The target is a calcineurin-like phosphoesterase domain-containing protein from Chloroflexota.

Target sequence: MRYAILSDIHGNQLALERVLADARLQNTDTVLCLGDIGSDACLDRLREIEATLVFGNWEVSQWGYLRPDNQELVRNLPPMLSGDSFLAAHAAPWWPEGLANVEDFMNYILQRGVKWQALFPYLDKDENAFWQAVAELESAERHLLFHGHTHVQMAHRVGPTGRIVRLRQPQFILDRRAHYIVSVGSVSRPEDGPGPKYALYDDETATVQLESPS

Starting minibinder sequence: SDESWVDDDDDDDDDDDLDSPEGKIIVRLARLLLAIYREFHKHQDKFSPEGQEEFLERFREVRKFLENA

Co-folded model of the target and the binder:
Amino acid sequence: MRYAILSDIHGNQLALERVLADARLQNTDTVLCLGDIGSDACLDRLREIEATLVFGNWEVSQWGYLRPDNQELVRNLPPMLSGDSFLAAHAAPWWPEGLANVEDFMNYILQRGVKWQALFPYLDKDENAFWQAVAELESAERHLLFHGHTHVQMAHRVGPTGRIVRLRQPQFILDRRAHYIVSVGSVSRPEDGPGPKYALYDDETATVQLESPS
Amino acid sequence: SDESWVDDDDDDDDDDDLDSPEGKIIVRLARLLLAIYREFHKHQDKFSPEGQEEFLERFREVRKFLENA
């Protein structure tokens, strides 16, 4: 199966359409959106193509601006996805026990008085959070994480003895003895150069491709 | 400016012995270290920021020992 994994649309419908058009040319079978969708128009489009959605921090902070039907859909979005060979989340692949959706997240924050940022770390800058993500992959018997949130497209390989290397090539095949942390980048607000960013994953060939359509 | 905790080197050569009896032990210890880290993180909010950084420092040291073993 070929996955297109995109994130951080922030309401930019034109950028979303550029990514979806490129994903179709790449023979994508399914679309995963890792959150920060940002508008009714983008959400309507993702629903039309039957994309799989998890929530990001904008699903909480921008919830009130959505139409009621989209508010209901977003309220029930999960914080992460566990695929057969990967984990996917907006920021991090670990969540408090019993937190299953946006509504649970809102209740959790209110009950505990916790800043929401604590559940949305930046894996490219927070070494503690990075290592926890690796530990969650090991515990889940997965070797691959896709995440958004950072707006910087990159990939890290963590070798079987714990050595961390930033991968410089835009395409690589997974080594089953390693763990991979893949930041898909932002559809609309990349901080690492112009143009939309997203990722492709082929689970039959174990190949990841970091895409930046022009 | 990349994070200092990430290596830029291609290290494929460092893993040549991982299928040896010694290499398998090192890999197993590295996996156990990840399990210890995960357990620490479950209770991380009960430690000061200084205590969390101290744990991460010790974790780096053990990991580097395993890389060089």

All structures and binding effects described here come from computation, not measurement.

## Trial 1: D15->F

With D15->F in the binder's first helix, predicted binding is stronger than for the starting design. The aspartate forms a salt bridge with target R157, whereas the phenylalanine rests against target R157, G159, P160, D175, R177 and A178. A broad ring probably suits this surface of proline and long arginine side chains better than one charge pair does. This variant becomes the current lead.

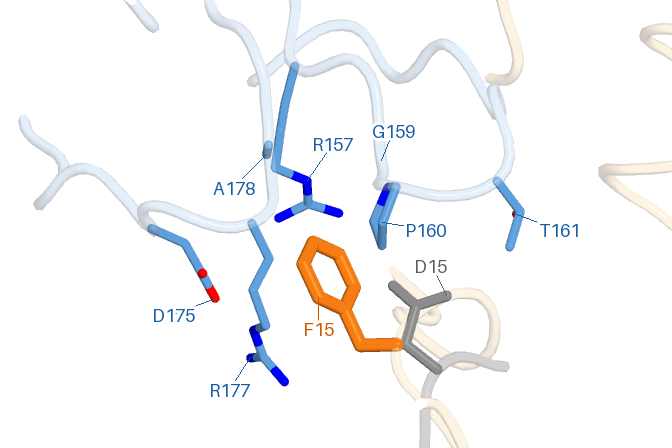
D15->F beside target R157, P160, D175 and R177, with the old side chain gray, the new one orange and target residues blue. These views use one predicted model apiece and draw its polar contacts as dashes; the text goes by what most predictions agree on, which may be fewer bonds.

## Trial 2: D8->L and F59->V

Together, D8->L and F59->V are expected to weaken the complex. Binder loop position 8 only grazes the target with either residue. In helix 3, F59 lies against target W131, but valine makes no lasting contact. Losing that aromatic pairing is a plausible cause, though the mutations are not separated and nearby loop contacts also disappear. Neither is kept.

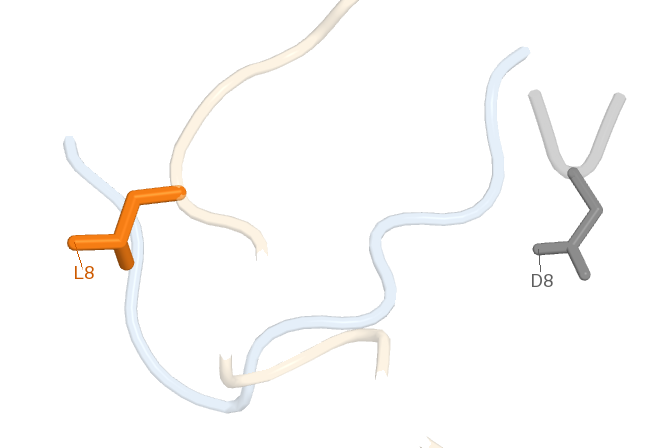
D8->L, with the old binder overlaid on the new pose and no target residue near enough to draw.

## Trial 3: L66->Y

What L66->Y does is sharply reduce predicted binding, so it is dropped. The helix 3 leucine just brushes target T161, and tyrosine has no stable target contact. So small a change in contacts does not explain the loss; the larger ring may disturb the binder's own packing.

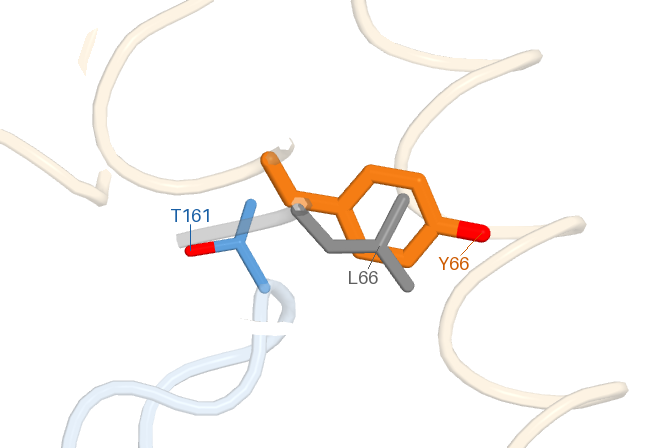
L66->Y near target T161.

## Trial 4: V6->L and D13->Y

The binder's loop is changed by V6->L and D13->Y, with no net effect on predicted binding. V6 sits against target H156, I164, V165 and R166, contacts that leucine fails to hold. Y13 leans on target R163 in place of the aspartate's salt bridge. The mutations may offset each other, or these contacts may matter little. The current lead stands.

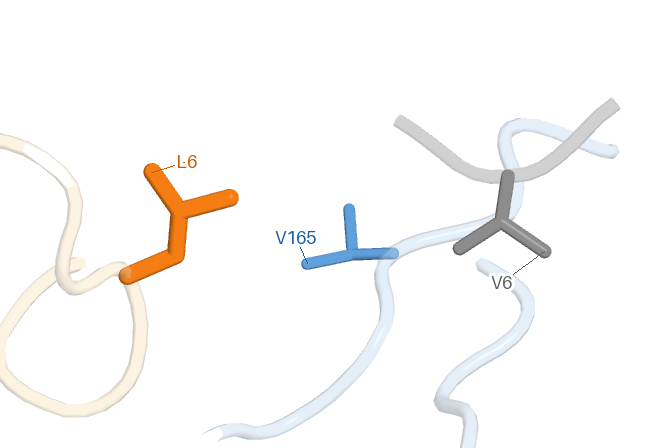
V6->L near target V165, with the old binder overlaid on the new pose.

## Trial 5: Y37->H

Modeled here is Y37->H in helix 2, and it appears to enhance binding. Tyrosine lies against target W131 and Q132 and hydrogen-bonds to the backbone of N128. Histidine keeps that packing and hydrogen-bonds to N128 and Q132. Its compact polar ring may suit a site where two amides flank a tryptophan. H37 joins F15 in the current lead.

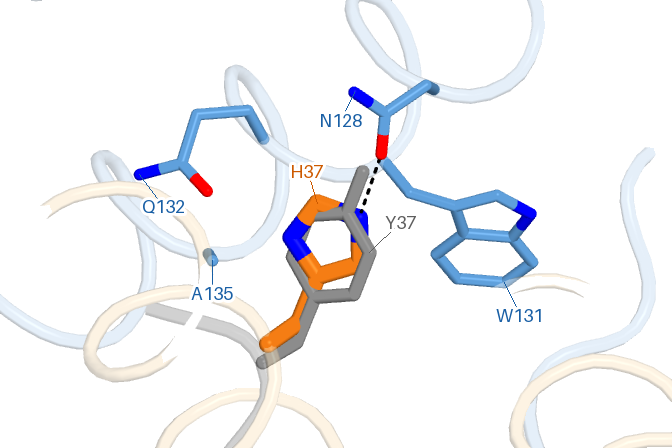
Y37->H among target N128, W131, Q132 and A135.

## Trial 6: K42->R

The K42->R variant is predicted to keep the affinity of the current lead. Neither side chain at this helix 2 position engages the target consistently, and the charge is conserved. Lysine stays.

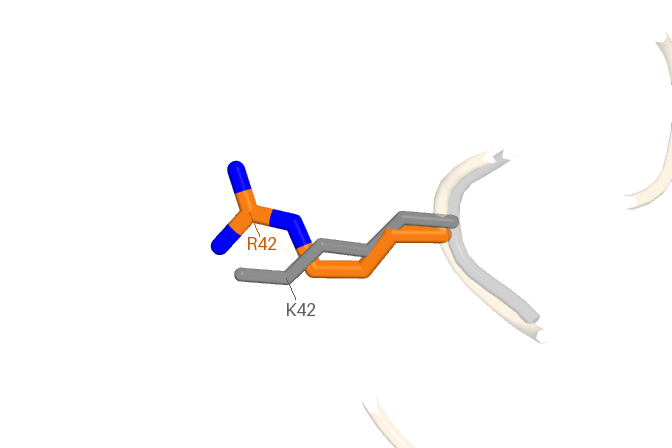
K42->R, with no target residue near enough to draw.

## Trial 7: H41->F

With H41->F in helix 2, computed binding is about the same as for the current lead. Both rings contact target W94 and Q132, and phenylalanine also reaches N128. The site seems to accept a nonpolar ring as readily as a polar one. The mutation is not kept.

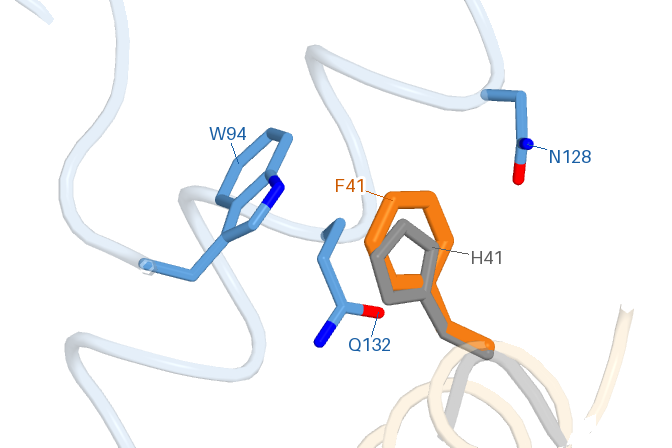
H41->F beside target W94, N128 and Q132.

## Trial 8: H37->Y, L56->Y and E67->A

The combination of H37->Y, L56->Y and E67->A is expected to strengthen the complex. Y37 trades histidine's hydrogen bonds for one to the backbone of target N128. In helix 3, Y56 rests on N128 as leucine did, while A67 still touches target R163 and adds a backbone-to-backbone hydrogen bond with target T161.

Because the reverse change at position 37 helped on its own, the helix 3 mutations are the likelier source of the gain, but neither can be singled out. All three enter the current lead.

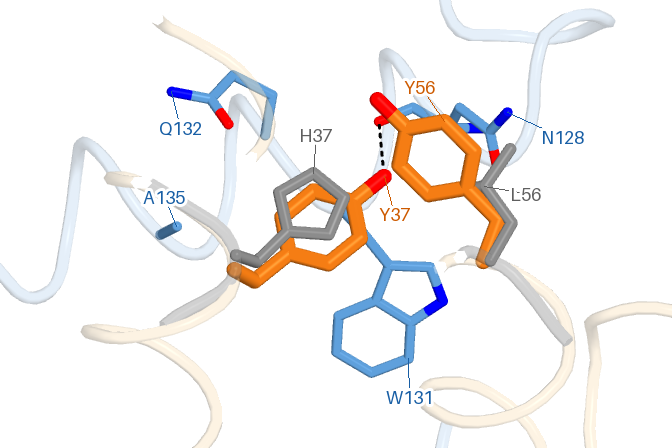
H37->Y and L56->Y around target N128, W131 and Q132.

## Trial 9: Y37->H and H41->Y

What Y37->H and H41->Y do together is boost predicted binding. H37 gives up contact with target N128 but keeps W131 and hydrogen-bonds to Q132. Y41 retains histidine's contacts with target W94 and Q132 and extends to N128 and A129. These positions are one helical turn apart, so a small ring at one may complement a large ring at the other. The gain belongs to the pair, and both are carried forward.

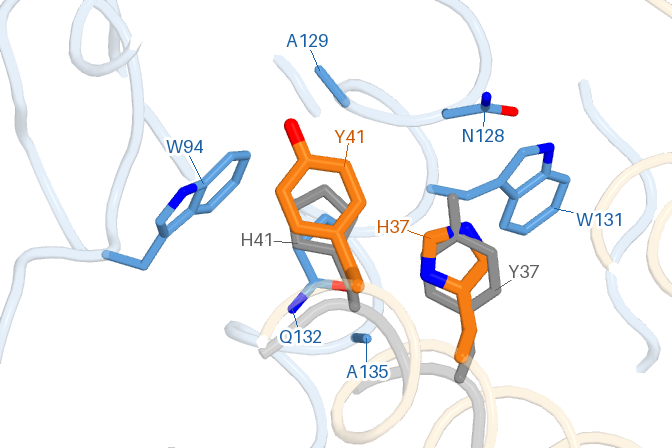
Y37->H and H41->Y against target W94, N128, A129, W131 and Q132.

## Trial 10: Y41->L

The binder is changed by Y41->L, and a large impairment of predicted binding follows. Of tyrosine's four target partners, leucine keeps only Q132, and binder H37 loses its hydrogen bond to that residue. New loop contacts do not compensate. Histidine, phenylalanine and tyrosine all reach target W94, which suggests that a flat ring matters here and hydrophobicity alone is insufficient. Y41 stays.

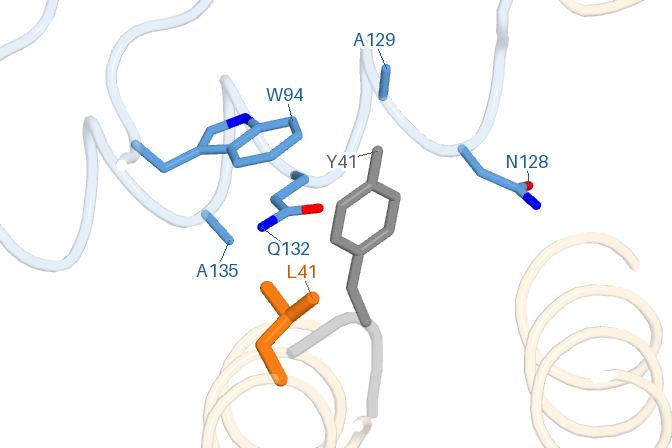
Y41->L near target W94, N128, A129 and Q132.

## Trial 11: W5->M and K42->R

Modeled together, W5->M and K42->R appear to leave binding unaffected. In the binder's loop, methionine keeps tryptophan's contacts with target E127 and F130 but loses D124. Either residue at position 42 only skims target Q132 and E136. Neither mutation is adopted.

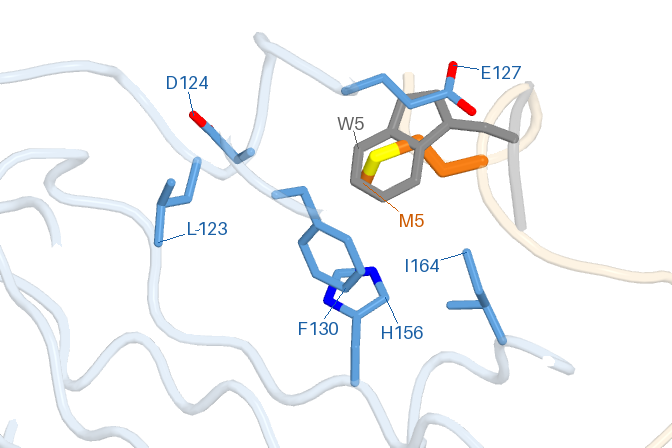
W5->M near target D124, E127 and F130.

## Trial 12: D8->G

The D8->G variant is expected to match the current lead's affinity and is not kept. Aspartate grazes target R163 and V165, and glycine grazes I164, V165 and R166. This side chain seems dispensable, which points tentatively to F59->V as the cause of the loss in trial 2.

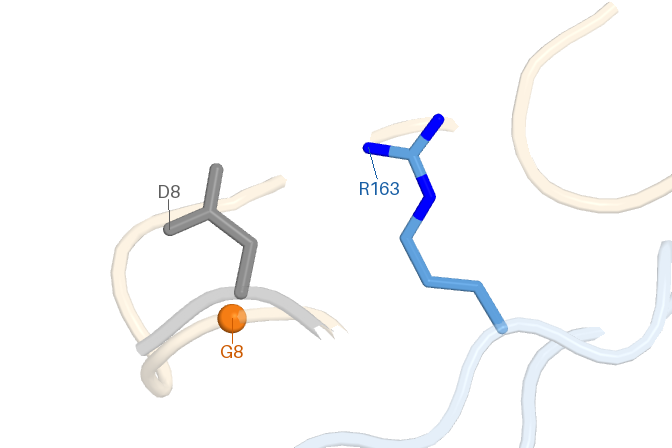
D8->G near target R163.

## Trial 13: K42->R

With K42->R alone on the current lead, predicted binding is about the same. Arginine could in principle pair with target E136, but like lysine it stays at the fringe of E136 and Q132. K42 remains.

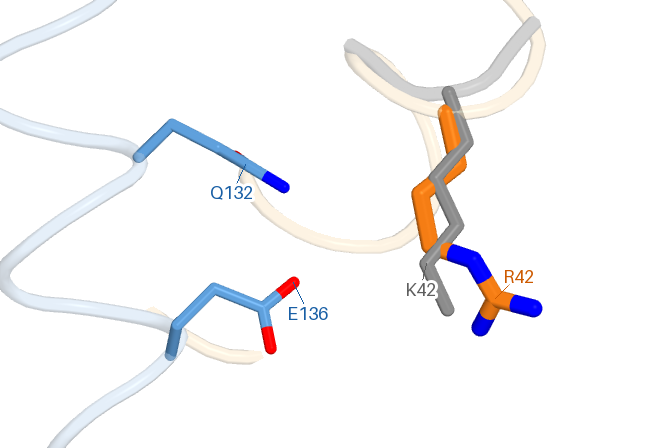
K42->R near target Q132 and E136.

## Trial 14: W5->M

By itself, W5->M is expected to leave the complex about as stable as before. Contact with target D124 again disappears while E127 and F130 stay covered, so a flexible hydrophobic chain apparently serves as well as the large ring. W5 is retained.

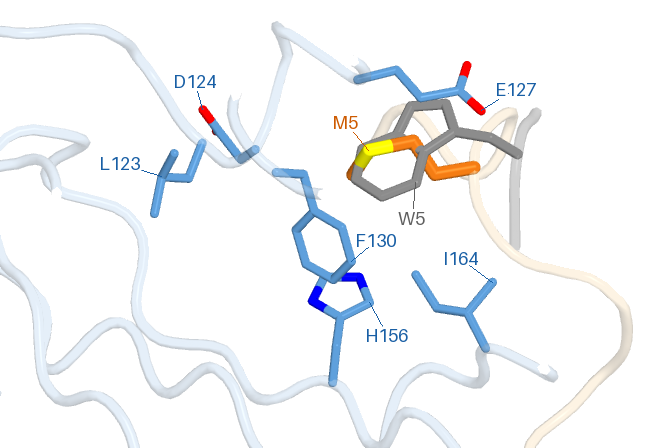
W5->M beside target D124, E127, F130 and I164.

## Trial 15: F15->Y

What F15->Y does is leave predicted binding as it was. Tyrosine holds target D175 and R177 but loses G159 and P160. A ring against the D175 and R177 patch may be what counts, with the hydroxyl adding no net benefit. F15 stays.

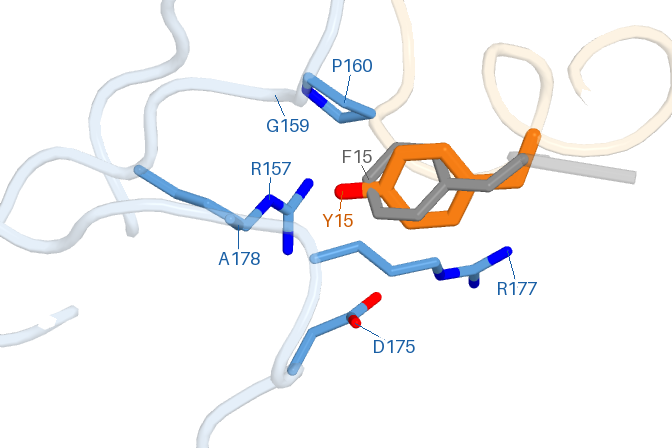
F15->Y among target G159, P160, D175 and R177.

## Trial 16: A30->M and Y56->F

The binder is changed by A30->M and Y56->F, with no net effect on computed binding. In helix 2, alanine touches only target T161, while methionine also reaches W131, P160 and G162. F56 rests on target N128 just as tyrosine does, hinting that the hydroxyl is unnecessary. The current lead is unchanged.

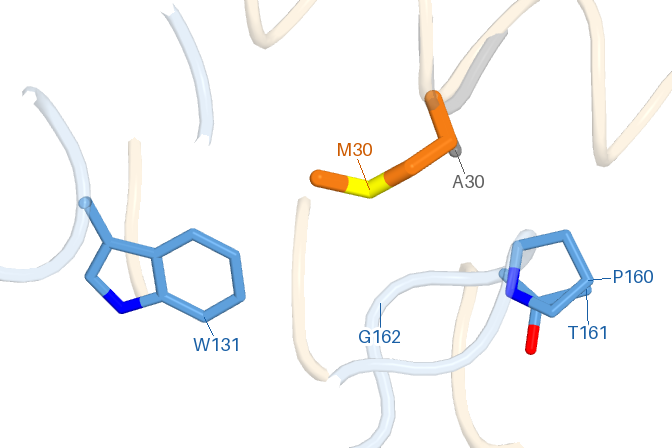
A30->M near target W131, P160, T161 and G162.

## Trial 17: A30->M

Modeled alone, A30->M appears to leave binding unaffected and is set aside. Methionine makes the same added contacts, while binder L18 again loses target T161, so the changes may cancel. Touching more of the target does not guarantee better predicted binding.

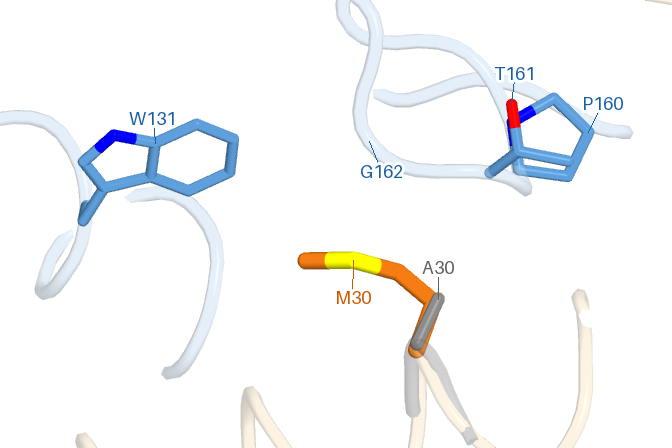
A30->M alone, beside target W131, P160, T161 and G162.

## Trial 18: H37->T

The H37->T variant is predicted to lose affinity. Threonine only brushes target Q132 and A135, giving up histidine's packing on W131 and its hydrogen bond to Q132. It is polar, but probably too short to do the work of either histidine or tyrosine. H37 stays.

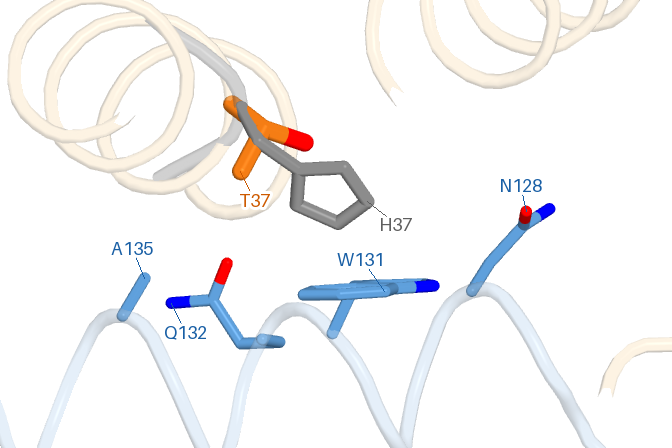
H37->T near target N128, W131, Q132 and A135.

## What the target wants from a binder

The best design comes from trial 9 and carries D15->F, Y37->H, H41->Y, L56->Y and E67->A. It is predicted to bind far better than the starting design, with a confidently modeled interface.

Final sequence: SDESWVDDDDDDDDFDDLDSPEGKIIVRLARLLLAIHREFYKHQDKFSPEGQEEFYERFREVRKFLANA

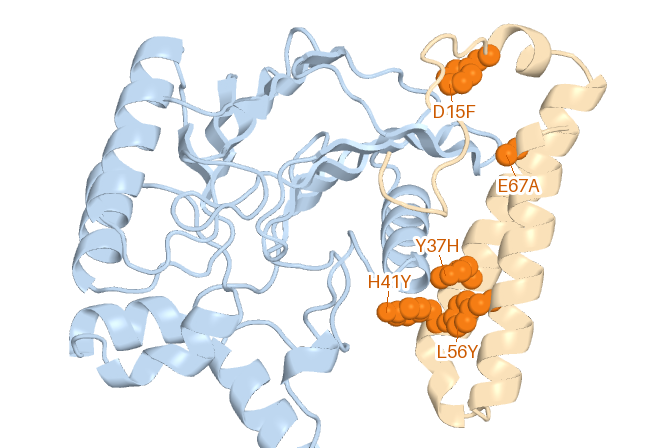
The final complex, with the target pale blue, the binder pale orange and side chains that differ from the start shown as orange spheres.

The predictions favor rings at three main binder positions: phenylalanine or tyrosine at 15 against target D175 and R177, histidine at 37 against target W131 and Q132, and an aromatic at 41 against target W94, with tyrosine in the best design. They also favor keeping F59 on target W131 and pairing Y56 with A67, though that evidence comes from combined mutations.

Other contacts are modeled but untested. Binder L34 provides hydrophobic packing on target W131, V134 and A135, binder R31 and R38 form salt bridges with target E138 and E136 respectively, and binder D7 hydrogen-bonds to the backbone of target I164.

The predictions argue against threonine at binder position 37 and, more strongly, against leucine at 41 or tyrosine at 66. Methionine at 5 or 30, glycine at 8 and arginine at 42 are tolerated but bring no predicted gain.